# Editing a minibinder against a putative quinol monooxygenase

The target is a putative quinol monooxygenase from Actinomycetes.

Target sequence: MPELAIWATLKVLPGQQEAAEKFFAFSREVLDSEPGTTSFFAVKIDDETYGIFDTFTDEEALKAHIDGPSGKEAVAGRVGTIFVGPPVITNSVVIERGSEGLRS

Starting minibinder: MTKREVIKIIFDGLLDIYLEFDIDEETEEEIKEFLKEAKELSPEELLKIGEELIEELRKKYAR

Co-folded model of the target and the binder:
């Protein structure tokens, strides 16, 4: 069964980049204990925009993440203080994943 | 309260401390250890221990 994925884009208020990065670091700590979350990437796109790419084993795992303590509600609670608005989320399916032996 | 509801309350409170203060490495490790243990706690234990940790950290940093 193919992995499911979420692409999320978050706009960050001016001067709140450090807070956003702390938010994502805390999210990673929480996600380390979610058994169905297989990958987590938080990236800086530019000074106003961050991206999250998560992968999950199945629909059950994806739903558990969205409804979990580091999901959509955690971001909503920080709109107006860290984030400009709710995340822009696109659901997708993983069709290719790099094999072992990626360059190091 | 359910364990899910307690988790949301406590983790949100810890996130606020993480965001509001310049926490030191000792505090970061204490929070990390608590997050690891939280899965094994009953809702009642999680609420009690989590609220005590949040209160302790707010006293430490709220000056």
């Amino acid at each position: 069964m193919p992995e499911l994925a979420i692409w999320a884009t978050l706009k960050v208020l001016p001067g709140q980049q450090e807070a956003a990065e702390k938010f994502f670091a805390f999210s990673r700590e929480v996600l380390d204990s979610e058994p169905g979350t297989t990958s987590f990437f938080a990236v800086k796109i530019d000074d106003e925009t961050y991206g999250i790419f998560d992968t999950f084993t199945d629909e059950e795992a994806l739903k558990a993440h969205i409804d979990g303590p580091s999901g959509k509600e955690a971001v909503a609670g920080r709109v107006g203080t860290i984030f400009v608005g709710p995340p822009v989320i696109t659901n997708s399916v993983v069709i290719e994943r790099g094999s072992e032996g990626l360059r190091s | 309260m359910t364990k899910r509801e307690v988790i949301k309350i406590i983790f949100d409170g810890l996130l606020d401390i993480y965001l509001e203060f310049d926490i030191d490495e000792e505090t970061e490790e204490e929070i990390k250890e608590f997050l690891k243990e939280a899965k094994e706690l009953s809702p009642e234990e999680l609420l009690k221990i989590g609220e005590e940790l949040i209160e302790e950290l707010r006293k430490k940093y709220a000056r």

All the structures and binding outcomes that follow come from computation, and none has been measured.

## Trial 1: F11I

The binder's Phe11, in its first helix, rests against the target's Val30 and Pro69. F11I trades its ring for a smaller, branched side chain. The variant ranks about level with the starting design, which remains the current lead.

Ile11 keeps Pro69 and meets the target's Phe26 in place of Val30. This greasy patch seems to accept either shape.

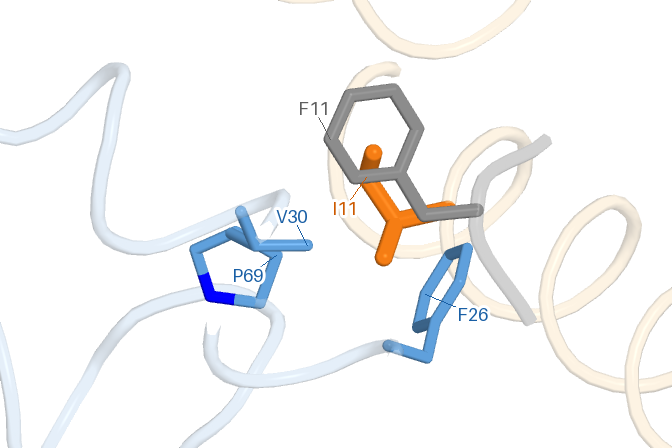
F11I with target residues Phe26, Val30 and Pro69; in the close-ups the old side chain is gray, the new one orange and the target's residues blue. The close-ups each come from a single predicted structure, whose polar contacts are dashed; the discussion ignores those that don't recur across predictions.

## Trial 2: K32Q

Lys32, in the binder's second helix, only grazes the target's Glu29. K32Q removes its charge, and predicted binding is essentially unchanged, so the edit is set aside.

Gln32 brushes the target's Glu29 and Asp32. With so light a contact, there is probably little to lose.

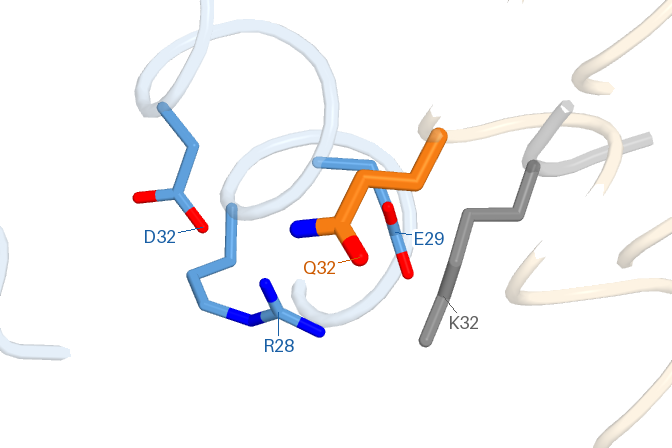
K32Q beside the target's Arg28, Glu29 and Asp32.

## Trial 3: L19Y

The binder's Leu19, late in the first helix, nestles among the target's Ala19, Phe23, Arg78 and Ile82. L19Y puts a large aromatic ring there. The design ranks lower, and Leu19 stays.

The variant has no reliably predicted placement on the target, so its contacts can't be read. Tyrosine may be too bulky for this mostly nonpolar pocket.

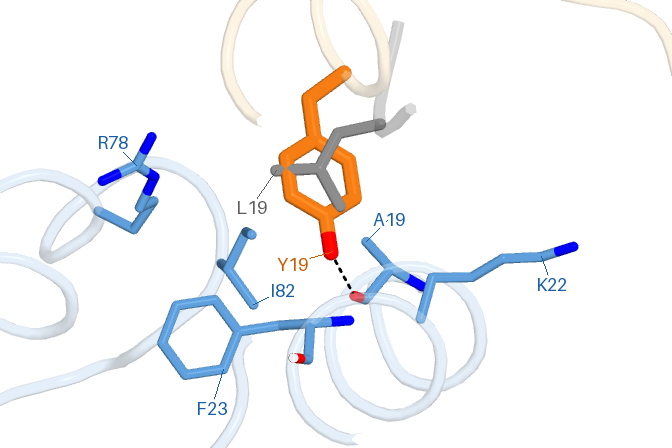
L19Y with the target's Ala19, Lys22, Phe23, Arg78 and Ile82.

## Trial 4: Y18T

Tyr18 in the binder's first helix lies against the target's Lys22. Shrinking it with Y18T makes no real difference to the ranking, and the current lead stands.

Thr18 touches the target's Phe26 and forms a backbone hydrogen bond with Lys22, while contacts are gained and lost along the helix. The tyrosine ring apparently supplies little that these adjustments cannot replace.

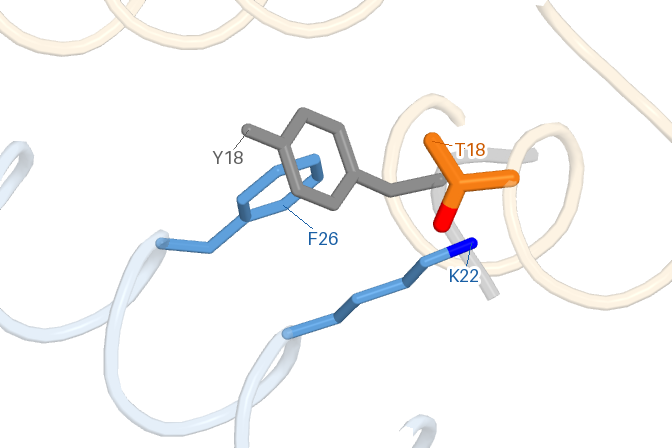
Y18T next to the target's Lys22 and Phe26.

## Trial 5: K8R/D12E/L19F

In the binder's first helix, Lys8 forms a salt bridge with the target's Glu73, Asp12 forms one with Arg78, and Leu19 occupies the pocket by Phe23 and Ile82. K8R/D12E/L19F preserves both charges but enlarges all three side chains. The combination is predicted to diminish binding and is dropped.

Again the binder's position is too uncertain to interpret. The resemblance to L19Y makes the ring at position 19 a suspect, though the other edits may contribute.

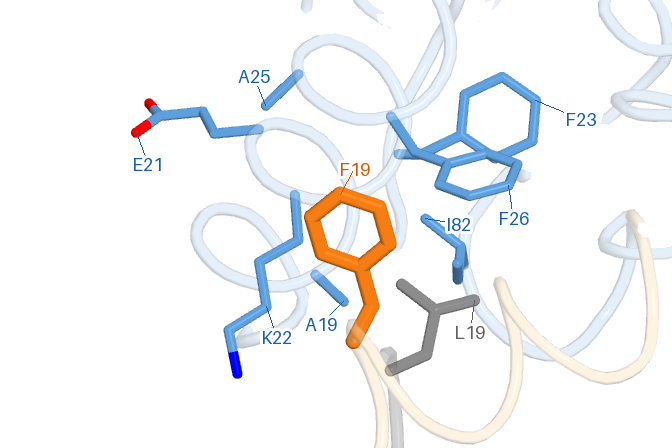
L19F, with the variant laid onto the earlier design's pose, among target residues including Ala19, Lys22, Phe23, Phe26 and Ile82.

## Trial 6: R4L/L19I

Arg4, near the start of the binder, skims the target's Asp67, while Leu19 sits in the pocket. R4L/L19I removes a charge from the first and moves the branch point of the second. This pair ranks higher and becomes the current lead.

Leu4 is just as loosely engaged with Asp67. Ile19 contacts the target's Ala19 and Ile82, and the binder's Lys8 gains a hydrogen bond to the Asp67 backbone. Isoleucine may seat the helix more comfortably, but the credit cannot be divided between the edits.

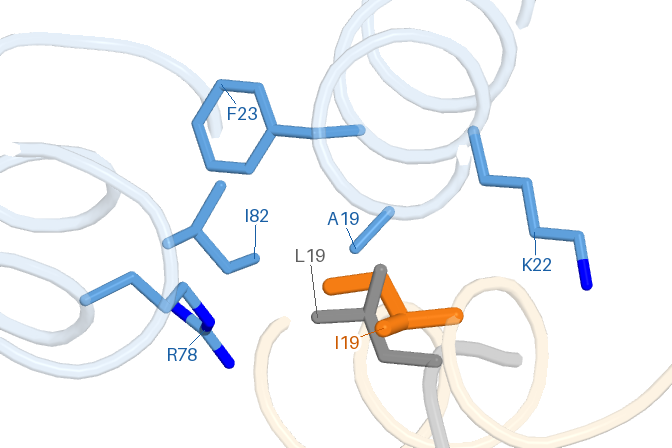
L19I amid the target's Ala19, Lys22, Phe23, Arg78 and Ile82.

## Trial 7: Y18W

In the current lead, the binder's Tyr18 leans on the target's Ala25 and Phe26. Y18W offers them a broader ring system. It is predicted to boost binding greatly, and it is carried forward.

Trp18 covers Lys22 as well as Ala25 and Phe26, and it hydrogen bonds to the Lys22 backbone. The binder's Ile19 also gains a backbone hydrogen bond with Lys22. Its Asp22 loses a salt bridge to that lysine, but two like-charge pairings across the interface disappear too. The indole likely suits this stretch of target helix because it combines a wide nonpolar face with a hydrogen bond donor.

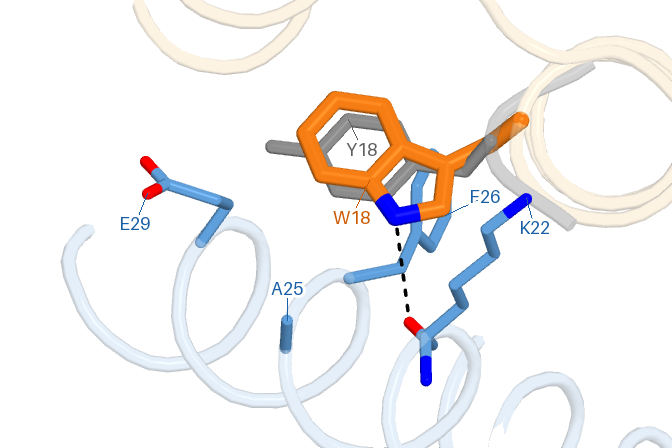
Y18W against the target's Lys22, Ala25, Phe26 and Glu29.

## Trial 8: I19D

The binder's Ile19 now contacts the target's Ala19, Lys22, Phe23 and Ile82. I19D introduces a short, negatively charged side chain. The variant ranks far lower, so Ile19 is retained.

Asp19 makes a salt bridge with the target's Arg78 but abandons the nonpolar pocket. Meanwhile the binder's Asp12 loses its own bonds to Arg78, and Lys8 loses its hydrogen bond to Asp67. The new ion pair appears merely to displace an existing one, at the cost of hydrophobic contact.

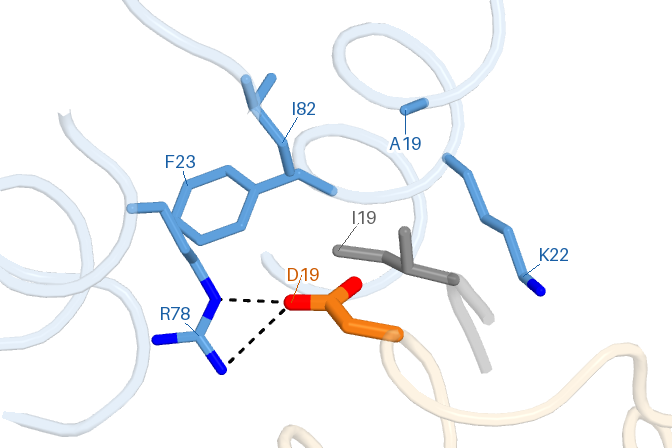
I19D with the target's Ala19, Lys22, Phe23, Arg78 and Ile82.

## Trial 9: K32R/L35I/A38V

All three edits fall in the binder's second helix. Lys32 at this point forms a salt bridge with the target's Glu29, Leu35 touches Phe26, and Ala38 has no consistent partner on the target. Together, K32R/L35I/A38V ranks higher and takes over as the current lead.

Arg32 keeps the salt bridge, although it comes near the target's similarly charged Arg28. Ile35 reaches Glu29 and Val30 in addition to Phe26, and Val38 stays out of the interface. The wider contact of Ile35 is a plausible source of the gain, but no edit here is tested alone.

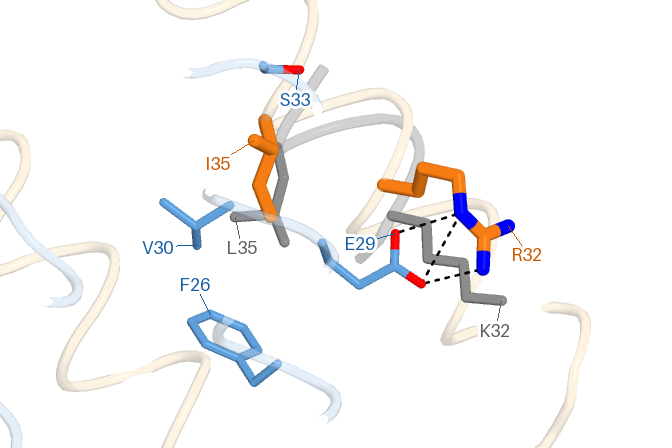
L35I and K32R facing the target's Phe26, Glu29, Val30 and Ser33.

## Trial 10: K8H/L14Y

The binder's Lys8 hydrogen bonds to the backbone of the target's Asp67, lies along Gly68 and pairs with Glu73. Further down the same helix, Leu14 meets Phe26. With K8H/L14Y, the design ranks much lower, and neither edit is kept.

His8 holds the same partners, but the salt bridge to Glu73 becomes a hydrogen bond. Tyr14 still meets Phe26. The lost charge or crowding by the tyrosine could be responsible, though such similar contacts don't fully explain so large a drop.

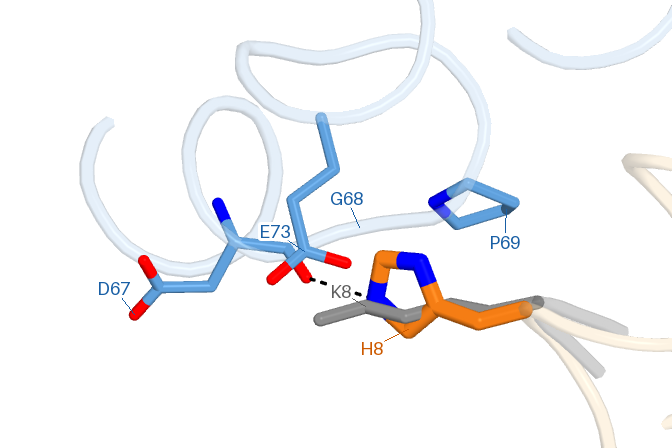
K8H near the target's Asp67, Gly68, Pro69 and Glu73.

## Trial 11: I31L/K36Q

Ile31 and Lys36, in the binder's second helix, make only glancing contact with the target's Phe26 and Ser33, respectively. I31L/K36Q reshapes one and neutralizes the other. The pair is predicted to diminish binding sharply, leaving the current lead in place.

Leu31 has no lasting contact with the target, and Gln36 still skims Ser33. These small changes don't account for the result. An effect on how the binder's own helices fit together is one possibility.

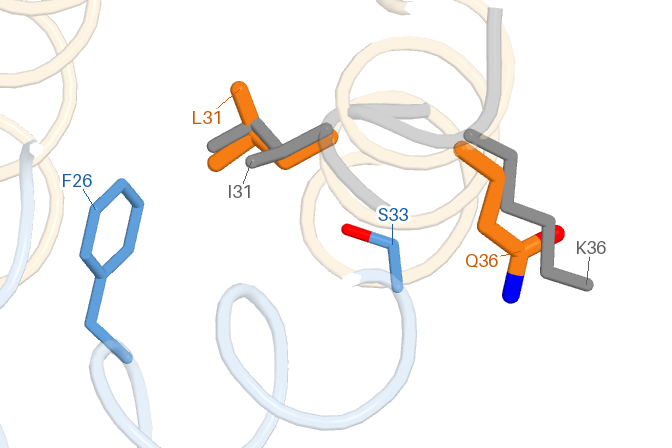
K36Q and I31L with the target's Phe26 and Ser33.

## Trial 12: L4R/W18Y

The binder's Leu4 lightly brushes the target's loop at Asp67, Gly68 and Pro69, while Trp18 spans Lys22, Ala25, Phe26 and Glu29. L4R/W18Y restores the starting residue at both positions. It ranks far below the current lead and is discarded.

Arg4 forms a salt bridge with the target's Glu73, while the binder's Lys8 loses its links to Glu73, Asp67 and Gly68. Tyr18 reaches only Ala25 and Phe26. Both competition for Glu73 and the smaller ring could matter.

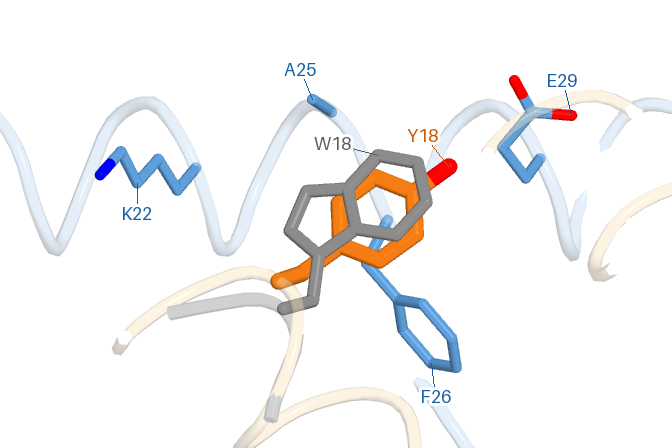
W18Y with the target's Lys22, Ala25, Phe26 and Glu29.

## Trial 13: W18Y

Here W18Y is made alone, replacing the binder tryptophan that stretches from the target's Lys22 to Glu29 and bonds to the Lys22 backbone. The design ranks far lower, and Trp18 stays.

Tyr18 keeps Ala25 and Phe26 and hydrogen bonds to Glu29, but lets go of Lys22. The binder's Ile19 also loses its bond to Lys22 and its contact with Phe23. Removing tryptophan is thus enough for a large predicted loss, probably because the indole also helps hold its neighbor in the pocket.

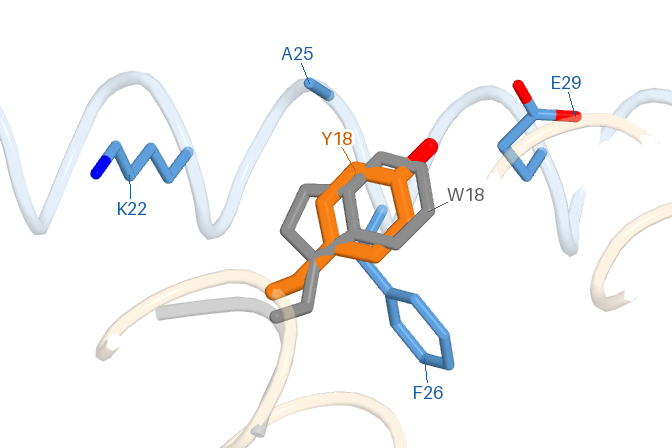
W18Y on its own, beside the target's Lys22, Ala25, Phe26 and Glu29.

## Trial 14: F21H

Phe21, in the loop between the binder's helices, makes a backbone hydrogen bond with the target's Lys22. F21H swaps in a smaller, more polar ring. The ranking hardly moves, and the current lead keeps Phe21.

His21 makes the same bond. A contact through the main chain presumably depends little on the side chain attached.

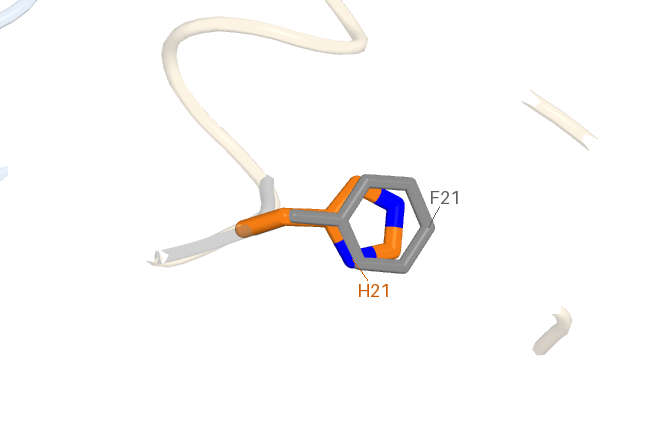
F21H, with no target residue near enough to be drawn.

## Trial 15: I19M

I19M replaces the binder's branched Ile19, seated against the target's Ala19, Lys22, Phe23 and Ile82, with a longer, flexible side chain. This is predicted to diminish binding and is not adopted.

Met19 reaches the target's Arg78 but gives up Ala19 and the backbone hydrogen bond with Lys22. Being nonpolar is seemingly not enough: taken with the other variants here, the pocket appears to prefer a compact, branched hydrocarbon.

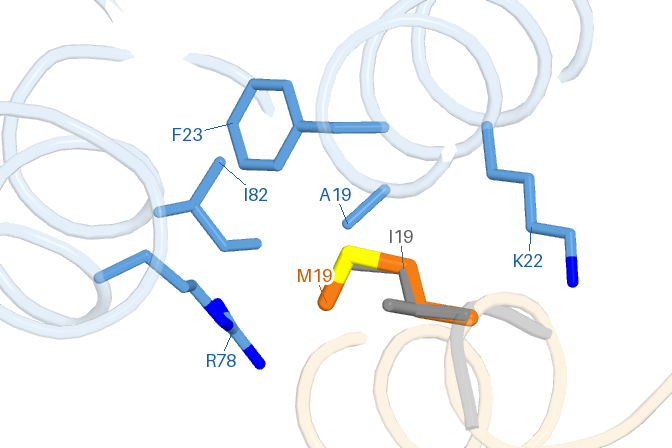
I19M among the target's Ala19, Lys22, Phe23, Arg78 and Ile82.

## Trial 16: D12L

The binder's Asp12 holds the target's Arg78 through a salt bridge and a backbone hydrogen bond. D12L substitutes a nonpolar side chain of similar size. The variant ranks much lower, so the aspartate remains.

Leu12 settles against the target's Glu73 and Ala74 with no bond to Arg78, and the binder's Ile19 slips away from the target's Ala19. The new nonpolar contact is evidently a poor substitute for pairing with the arginine.

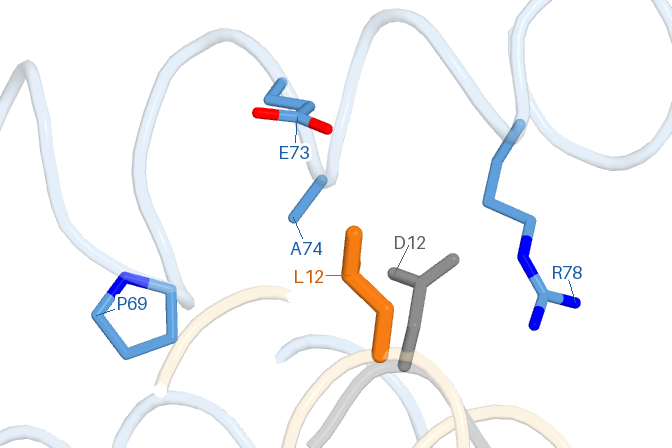
D12L with the target's Pro69, Glu73, Ala74 and Arg78.

## Trial 17: K8N/D12E/R32H

The binder's Lys8, Asp12 and Arg32 form salt bridges with the target's Glu73, Arg78 and Glu29, respectively. K8N/D12E/R32H changes all three. The result ranks lower, and the current lead is unchanged.

Asn8 keeps the hydrogen bond to the target's Asp67 but loses Glu73 and Gly68. Glu12 still pairs with Arg78, without the backbone bond, and His32 offers Glu29 a hydrogen bond in place of a salt bridge. Weaker charge pairing is a likely cause, though no single edit can be blamed.

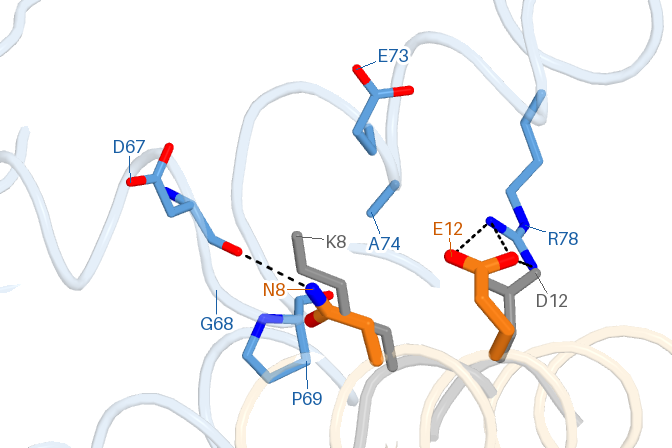
K8N and D12E with the target's Asp67, Gly68, Pro69, Glu73, Ala74 and Arg78.

## The final design

The best design overall is the one from trial 9, carrying R4L/Y18W/L19I/K32R/L35I/A38V. It ranks far higher than the start, and its interface is predicted with confidence.

Final sequence: MTKLEVIKIIFDGLLDIWIEFDIDEETEEEIREFIKEVKELSPEELLKIGEELIEELRKKYAR

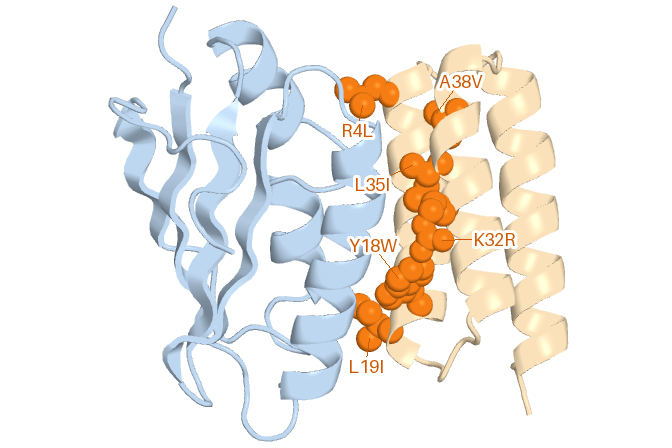
The final complex, with the target in pale blue, the binder in pale orange and the side chains that differ from the start as orange spheres.

## What this target wants from a binder

The predictions favor a nonpolar face centered on the target's Phe26, with matched charges around it. The clearest preference is for tryptophan at binder position 18, lying across the target's Lys22, Ala25, Phe26 and Glu29 and bonding to the Lys22 backbone. Next door, position 19 does best with a compact, branched residue such as isoleucine in the pocket formed by the target's Ala19, Phe23 and Ile82. The binder's Ile7, Phe11, Leu14, Leu15 and Ile35 complete the nonpolar surface, and position 11 tolerates isoleucine too.

Among the charges, the predictions favor aspartate at binder position 12 to hold the target's Arg78, which the binder's Asp16 also engages. Lysine at position 8 for the target's Glu73 and arginine at 32 for Glu29 belong to the best design, though the evidence for them comes from combined edits.

The predictions disfavor aromatic, acidic or long flexible side chains at binder position 19, a return to tyrosine at 18, and leucine at 12. They also argue for caution with new charges that take a partner from an existing salt bridge, and with lightly touching positions such as 31 and 36, where a modest pair of edits brings a large predicted loss.